The binder covers a patch of a Streptomyces STAS domain-containing protein where loops meet helices, a surface that mixes small nonpolar side chains with rings and charged groups. All structures and binding effects described here are computed predictions, not experimental measurements.

Target sequence: METRSPREDGQPSPARVRPGGPAPLLLQTVHEHRPGLGGISVLKARGTVDASNARLFSEALAEHVAHAGQAGEHPLLDLSEAYLACADAVRSLDRATGALAHTGRALSVVQPRPHVREALTSAGLPGIRVHATLASALDALTSREPPRERAYQPAYEPARPDPGGLG

Starting minibinder, 80 residues: GLPELRRRFAYLMDKRLVYEALDFVIENRENEDFTRFHAEAVKARADTDPDYRQLKELTYLHTSSRRFLEIFNEVLAQPN

In silico complex, binder last:
Amino acid sequence: METRSPREDGQPSPARVRPGGPAPLLLQTVHEHRPGLGGISVLKARGTVDASNARLFSEALAEHVAHAGQAGEHPLLDLSEAYLACADAVRSLDRATGALAHTGRALSVVQPRPHVREALTSAGLPGIRVHATLASALDALTSREPPRERAYQPAYEPARPDPGGLG
Amino acid sequence: GLPELRRRFAYLMDKRLVYEALDFVIENRENEDFTRFHAEAVKARADTDPDYRQLKELTYLHTSSRRFLEIFNEVLAQPN
């Protein structure tokens, strides 16, 4: 789907802004530290997630969650400038966050647009928590348990590292 | 009221802001007259206007409201 105004006058030649091409998906991670809460890792998505980039989106989400866990940071996903054009985008979120759900943790999704919020609510993904604002997400994290460094990482699925024979 | 909702929706579609129009419909789905208006606009124009065709597809993809979809499907099934 073309984004808004498929004719972007004043754009001399960048392929990424020509109408008629796939909408670009831009991903950027910002790390912050908040007193009383600790480290926060925010992945911001801008653009449209469609069939052509859903796998890239899924991989980026999985890396984001893993990196935040290794760094002892709370992972957040800012969808305020993102559009979802396909069901695979929701499945990407489910796949990328399933391990969090097993440990009672979640990816905080902030500011999804209404159509995105509806899709996420319908899917009922246990590894995400949806917030209308960043402030609400941060309040929820502060109210639970202050982030602690998880240097030890007894990952879950929880399997303990098990050298033998469990399947 | 309904006239303001219709004008805002028409404005968004005129500007080719299809996702924003969908978001607007979703946020106002408690107004069943507006939900019916949306369905009638899609029915009237989706065969000839690519933006309304996309709006139709996105409506099915993104709405979780059973009542909203009941109204939408009822309108689309009726003869013109």
């Amino acid at each position: 789907m073309e984004t808004r105004s498929p004719r972007e006058d004043g754009q001399p030649s960048p392929a990424r802004v020509r109408p008629g091409g796939p909408a670009p998906l831009l991903l950027q991670t910002v790390h912050e530290h908040r007193p009383g809460l600790g480290g926060i890792s925010v992945l911001k998505a801008r653009g449209t997630v469609d069939a052509s980039n859903a796998r890239l989106f899924s991989e980026a989400l999985a890396e984001h969650v893993a990196h935040a866990g290794q760094a002892g940071e709370h992972p957040l996903l800012d969808l305020s400038e993102a559009y979802l054009a396909c069901a695979d985008a929701v499945r990407s979120l489910d796949r990328a966050t399933g391990a969090l759900a097993h440990t009672g943790r979640a990816l905080s999704v902030v500011q999804p647009r209404p159509h995105v919020r509806e899709a996420l609510t319908s899917a009922g993904l246990p590894g995400i928590r949806v917030h209308a604002t960043l402030a609400s997400a941060l309040d929820a994290l502060t109210s639970r348990e202050p982030p602690r460094e998880r240097a030890y990482q007894p990952a879950y699925e929880p399997a303990r590292p098990d050298p033998g024979g469990l399947g | 009221g309904l006239p303001e909702l219709r004008r805002r929706f028409a404005y968004l579609m005129d500007k080719r802001l299809v996702y924003e129009a969908l978001d607007f419909v979703i946020e106002n789905r408690e107004n069943e007259d507006f939900t019916r208006f949306h369905a009638e606009a899609v029915k009237a124009r989706a065969d000839t206007d690519p933006d309304y065709r996309q709006l139709k597809e996105l409506t099915y993809l993104h709405t979780s409201s059973r009542r909203f979809l009941e109204i939408f499907n009822e309108v689309l099934a009726q003869p013109n």

In the starting design, binder helix 2 lies against target Tyr83, Arg113, Pro114 and His115, while helix 4 meets target Leu84, Cys86, Ala87 and His115. Binder loops reach target Glu118. Each variant is made from and compared with the reference, the best design so far, which is initially the starting design.

D23W replaces binder Asp23 in helix 2, which forms a salt bridge with target Arg113, rests against Pro114 and hydrogen-bonds to the backbone and side chain of His115. Its predicted effect, relative to the reference, is to reduce binding greatly. The variant cannot be placed reliably on the target. A bulky, neutral indole probably cannot replace the carboxylate's polar network.

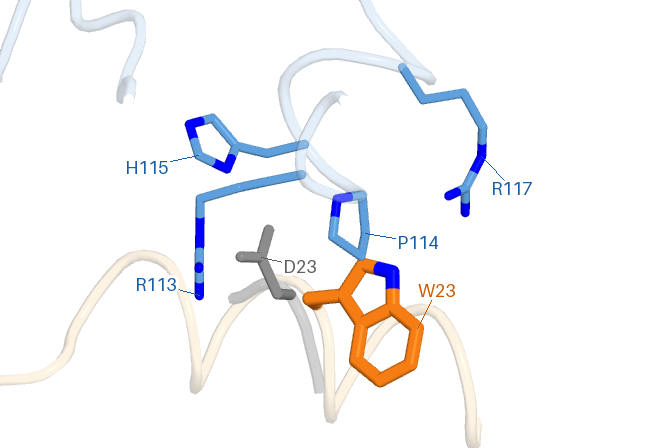
D23W laid onto the earlier design's pose, with the old side chain gray, the new one orange, and target Arg113, Pro114, His115 and Arg117 blue. In every panel, a dashed line is a polar contact in that particular model; the description keeps to bonds found in a majority of the models.

L17Q+Y19F changes binder Leu17, a loop residue without lasting target contact, and Tyr19 in helix 2, which lies against target Tyr83 and His115. Versus the reference, the variant is predicted to bind better. The binder shifts, Phe19 adds target Thr48, and binder Leu58 reaches target Ala85, while Gln17 stays unengaged. Losing the hydroxyl may let the ring seat more closely, although the mutations are not separated here. Both are carried forward.

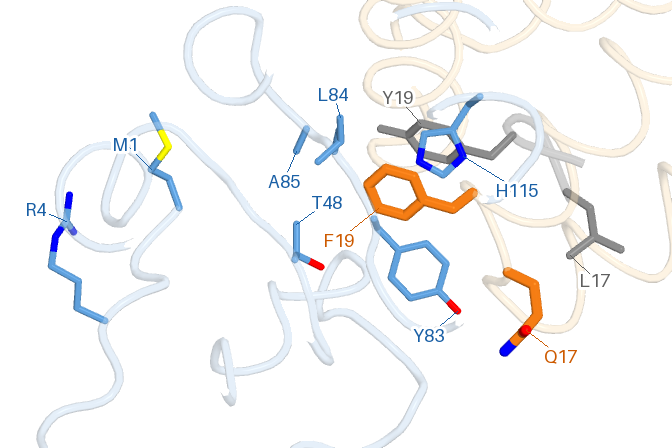
Y19F and L17Q, shown with target residues including Thr48, Tyr83, Ala85 and His115.

F19L+L61Q alters binder Phe19, which touches target Thr48, Tyr83 and His115, and Leu61 in helix 4, which covers target Ala85, Cys86 and Ala87. This variant is modelled as a weaker binder than the reference. In a shifted pose, Leu19 exchanges Thr48 for Ala85, Gln61 only grazes the target, and binder Arg29 nears the like-charged target Arg117. Poorer nonpolar packing may outweigh new contacts with target Glu118 and Ala119.

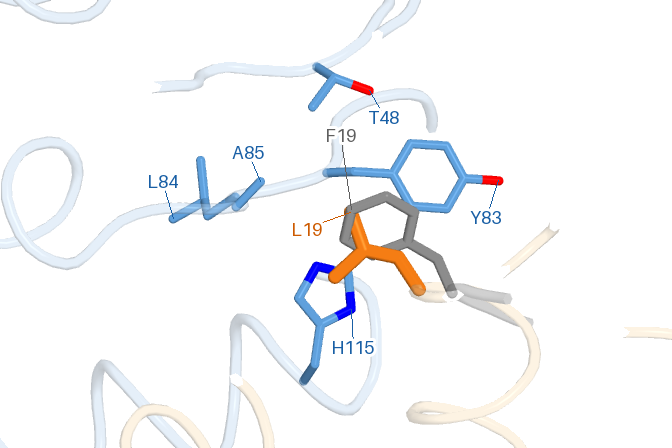
F19L with target Thr48, Tyr83, Leu84, Ala85 and His115.

T63M replaces binder Thr63, a loop residue with no persistent target contact. Assessed against the reference, its predicted binding is judged better. Met63 brushes target Glu118, and the pose adjusts so that binder Ser64 gains a backbone hydrogen bond to that glutamate. The benefit may come more from loop positioning than from the methionine's own light contact. T63M joins the reference.

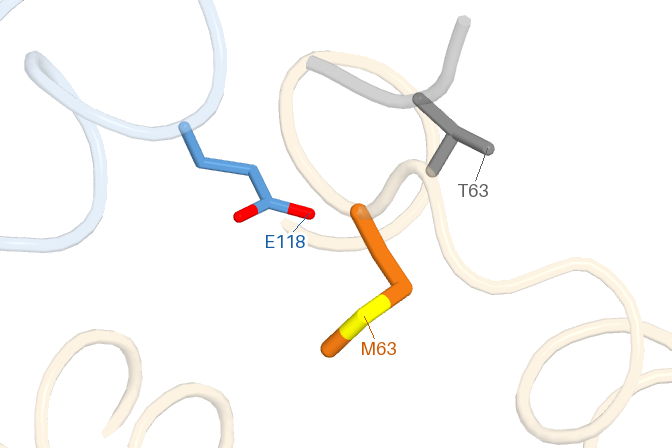
T63M with target Glu118.

F19Y+I26E changes binder helix 2 at Phe19, which contacts target Thr48, Tyr83, Ala85 and His115, and at Ile26, which rests on target Pro114 and His115. The computed effect of the pair is to reduce binding far below that of the reference. No dependable bound arrangement emerges. Placing a charge against the nonpolar proline ring is plausibly costly, but the added hydroxyl may also contribute.

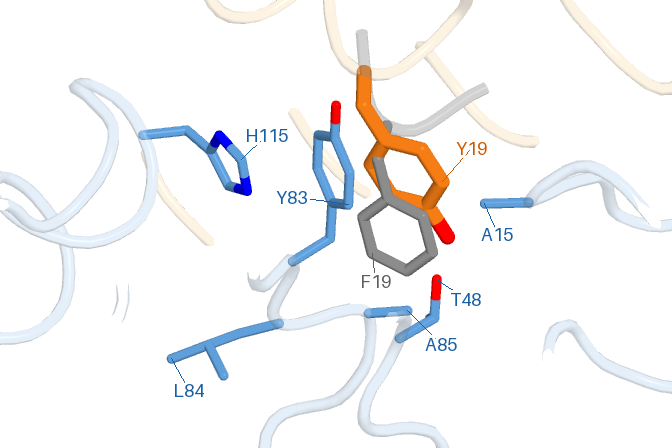
F19Y with target residues including Thr48, Tyr83, Ala85 and His115.

D51N+L61K alters binder helix 4 at Asp51, which has no stable target contact, and Leu61, which lies over target Ala85, Cys86 and Ala87. Versus the reference, the variant is expected to bind far worse. Asn51 remains unengaged, Lys61 only skims Ala85, and the shifted binder loses the packing of its Ser64 against target Glu118. A charged lysine probably suits this nonpolar patch poorly, though its effect is not isolated.

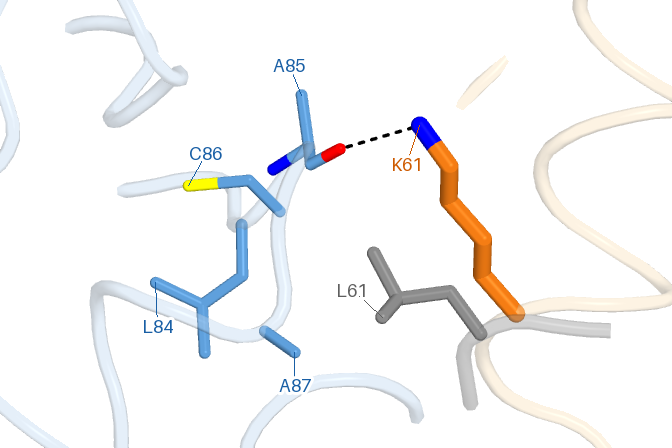
L61K with target Leu84, Ala85, Cys86 and Ala87.

R16W+H62Y replaces binder loop residue Arg16, which grazes target Arg18 and Pro19, and binder His62 in helix 4, which nestles against target Leu84 and His115 and hydrogen-bonds to both backbones. The variant is predicted to be a much weaker binder than the reference. Trp16 lies against target Arg16, Arg18 and Pro19. Tyr62 keeps the bond to Leu84 and reaches target Ala119 but loses the bond to His115, and the pose shifts binder Leu61 off target Ala85. Tyrosine may be too long to bridge the two backbones.

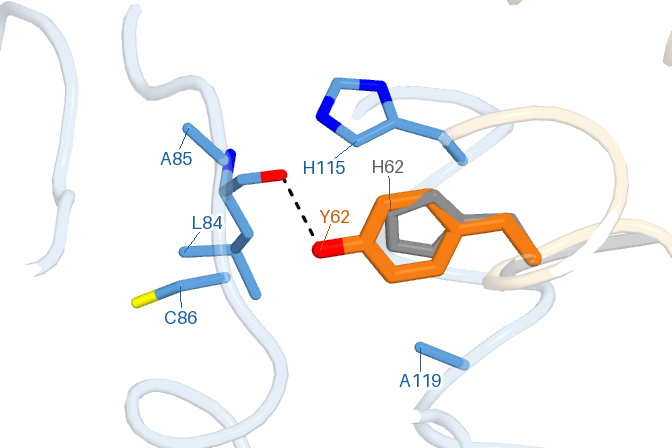
H62Y, with the old binder laid onto the new pose, beside target residues including Leu84, His115 and Ala119.

F19G removes the binder ring that sits against target Thr48, Tyr83, Ala85 and His115. Compared with the reference, its modelled binding is judged far worse. The pose moves, and Gly19 retains only a faint contact with Tyr83. Lost packing is the likely cause, and glycine may also destabilize helix 2.

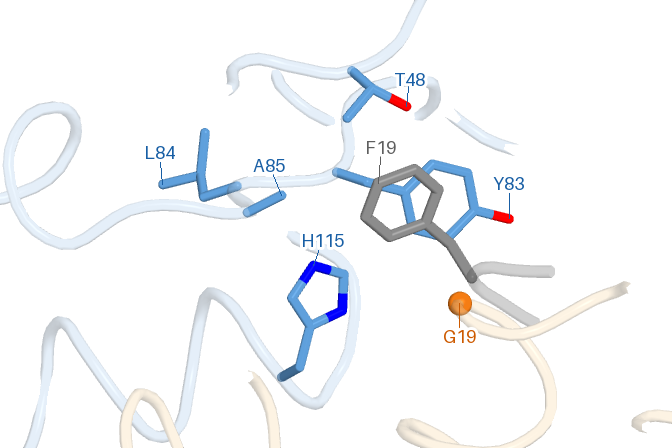
F19G with target Thr48, Tyr83, Leu84, Ala85 and His115.

L61Y exchanges the binder leucine spanning target Ala85, Cys86 and Ala87 for an aromatic residue. Its predicted effect, relative to the reference, is to reduce binding. Tyr61 keeps only Cys86. Together with the glutamine and lysine variants, this suggests that the patch prefers a moderately sized aliphatic side chain.

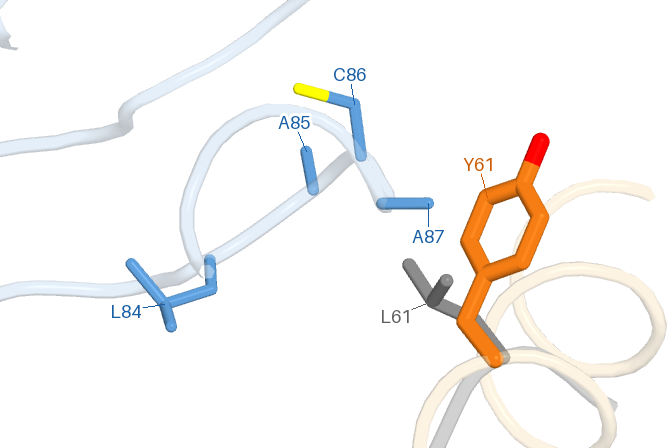
L61Y with target Leu84, Ala85, Cys86 and Ala87.

L58W enlarges binder Leu58, the helix 4 residue that leans on target Ala85. Versus the reference, L58W is computed to bind far worse. Trp58 still touches Ala85 and hydrogen-bonds to its backbone, but binder Leu61 loses that alanine and binder Arg29 approaches target Arg117. The new bond apparently cannot offset disturbed packing and possible charge repulsion.

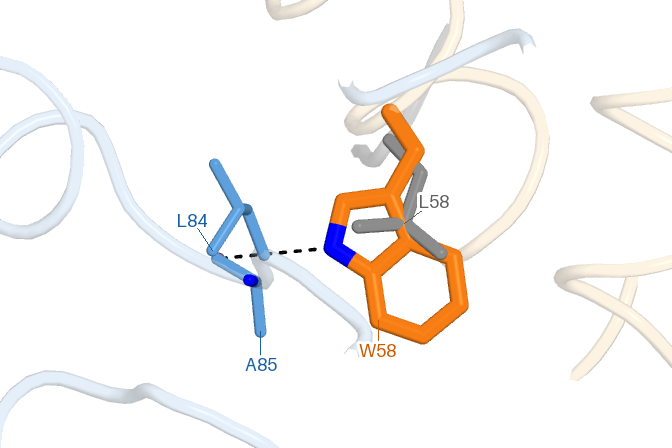
L58W with target Leu84 and Ala85.

L58A shortens the same binder leucine, in contact with target Ala85, to a methyl side chain. The variant is expected to be a much weaker binder than the reference. Ala58 has no lasting contact with the target, and the pose shifts. Since tryptophan also fares badly, position 58 seems to need enough length to reach Ala85 without crowding its neighbors.

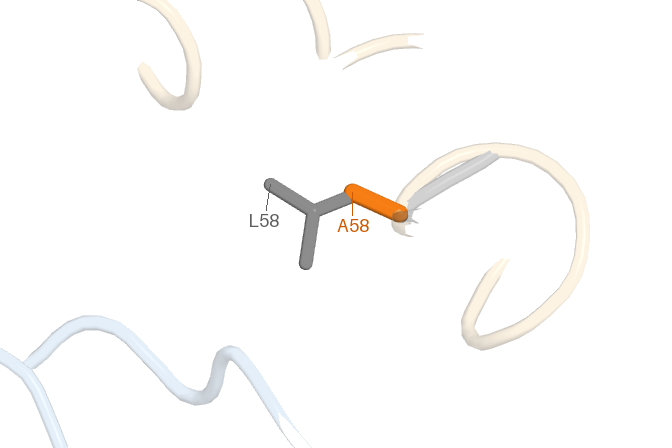
L58A, with the old binder laid onto the new pose and no target residue near enough to be drawn.

R16D+R29K changes two binder loop residues: Arg16, which lightly touches target Arg18 and Pro19, and Arg29, which forms a salt bridge with target Glu118. Assessed against the reference, its predicted binding is judged better. Asp16 makes no persistent contact, while Lys29 keeps the salt bridge and also lies against Glu118. Either that closer fit or the removal of positive charge near target Arg18 could help. Both mutations enter the reference.

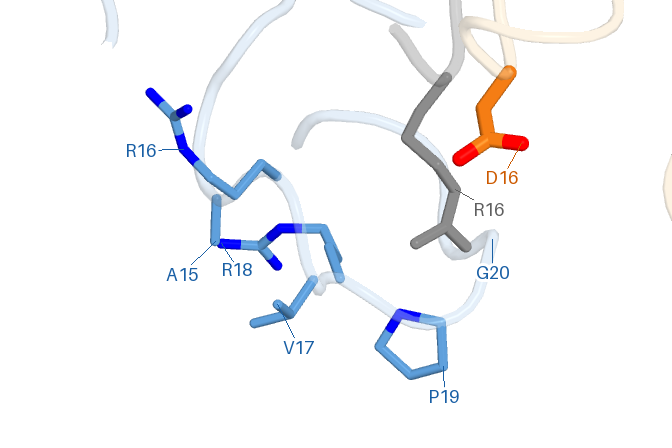
Binder mutation R16D with the target segment from Ala15 to Gly20.

M63N replaces the binder loop methionine that just reaches target Glu118. Its modelled effect is to reduce binding greatly relative to the reference. The variant has no reliable placement on the target. So light a contact does not explain so large a loss, and an effect on loop conformation is only a possibility.

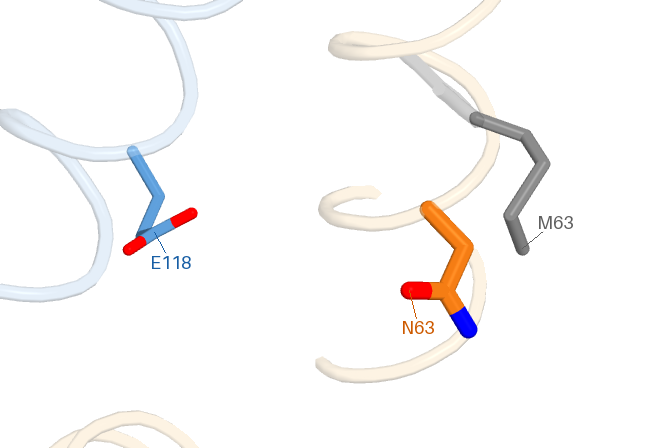
M63N with target Glu118.

F19Y alone restores the hydroxyl on the binder ring that meets target Thr48, Tyr83, Ala85 and His115. Versus the reference, F19Y is predicted to bind worse. Tyr19 keeps only Tyr83 and His115, and in the shifted pose binder Leu58 and Lys29 lose their packing against target Ala85 and Glu118, respectively, although binder Asp23 gains packing with target Arg113. This isolates a preference for phenylalanine, probably because the hydroxyl changes how the binder seats.

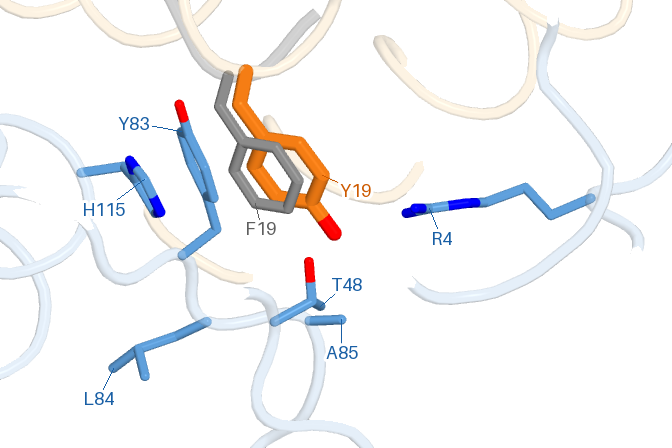
F19Y beside target residues including Thr48, Tyr83, Ala85 and His115.

D16R+Y60R places arginines at binder Asp16, in a loop, and Tyr60, in helix 4, neither of which holds a target contact. In computed binding, the variant is about the same as the reference, which is retained. Binder Arg16 grazes target Arg18, and binder Arg60 stays unengaged. This hints that R29K matters more than R16D in the earlier pair, though Y60R could mask an effect.

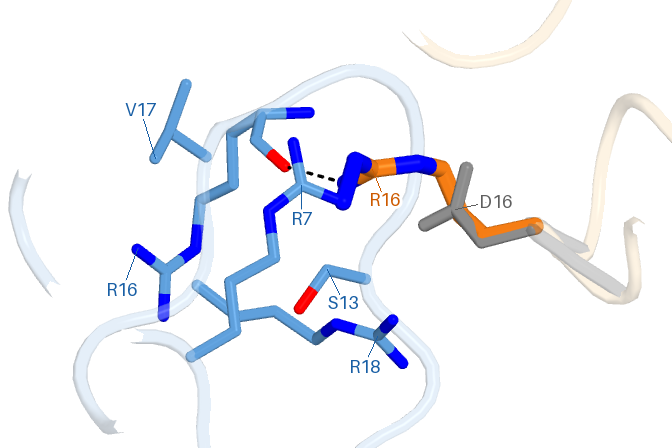
D16R, with the old binder laid onto the new pose, beside target residues including Arg16, Val17 and Arg18.

F19H+L58Y changes binder Phe19, set against target Thr48, Tyr83, Ala85 and His115, and binder Leu58, which shares Ala85. Compared with the reference, its predicted binding is judged far worse. The bound arrangement is too uncertain to assign contacts. A more polar ring at 19 and a bulkier one at 58 may each disrupt packing around Ala85, but their contributions cannot be separated.

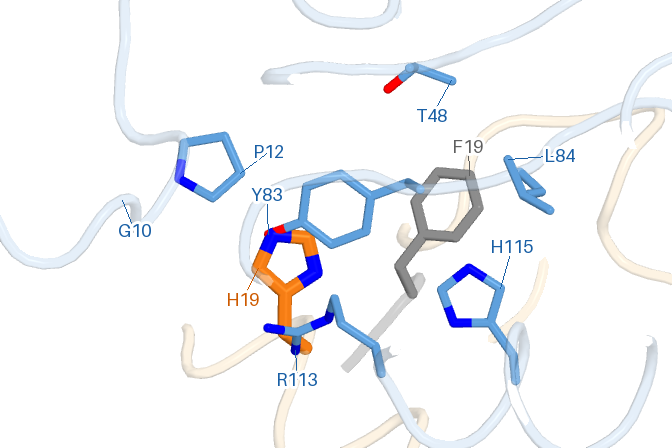
F19H laid onto the earlier design's pose, with target residues including Thr48, Tyr83, Leu84 and His115.

The best design overall carries R16D+L17Q+Y19F+R29K+T63M. It is predicted to bind far better than the starting design, and its interface is modelled with confidence.

Final sequence: GLPELRRRFAYLMDKDQVFEALDFVIENKENEDFTRFHAEAVKARADTDPDYRQLKELTYLHMSSRRFLEIFNEVLAQPN

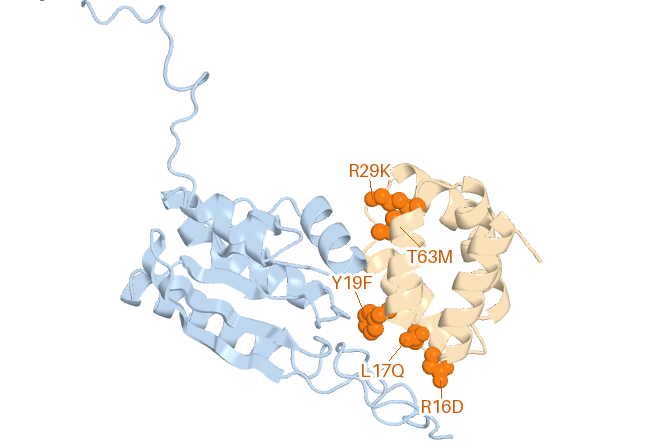
The whole final complex, with the target pale blue, the binder pale orange and the side chains that differ from the start as orange spheres.

Against this target, the predictions favor closely fitted nonpolar side chains around target Ala85: phenylalanine at binder position 19, also reaching target Thr48, Tyr83 and His115, and leucines at binder positions 58 and 61. Beside them, they favor compact polar residues, with binder Asp23 engaging target Arg113 and His115, and binder His62 bridging the backbones of target Leu84 and His115. Binder Ile26 supplies nonpolar cover for target Pro114, although the evidence for positions 26 and 62 comes only from paired mutations. Near target Glu118, the favored binder offers Lys29 for a salt bridge, Ser64 for hydrogen bonds and Met63, whose benefit appears largely indirect.

The predictions disfavor adding a hydroxyl or removing the ring at binder position 19, making 58 much larger or smaller, and placing tryptophan at 23, tyrosine at 61 or asparagine at 63. Variants that include a polar or charged residue at 26 or 61, or tyrosine at 62, also fare poorly. An added contact or hydrogen bond is not expected to help when it comes at the cost of the existing fit.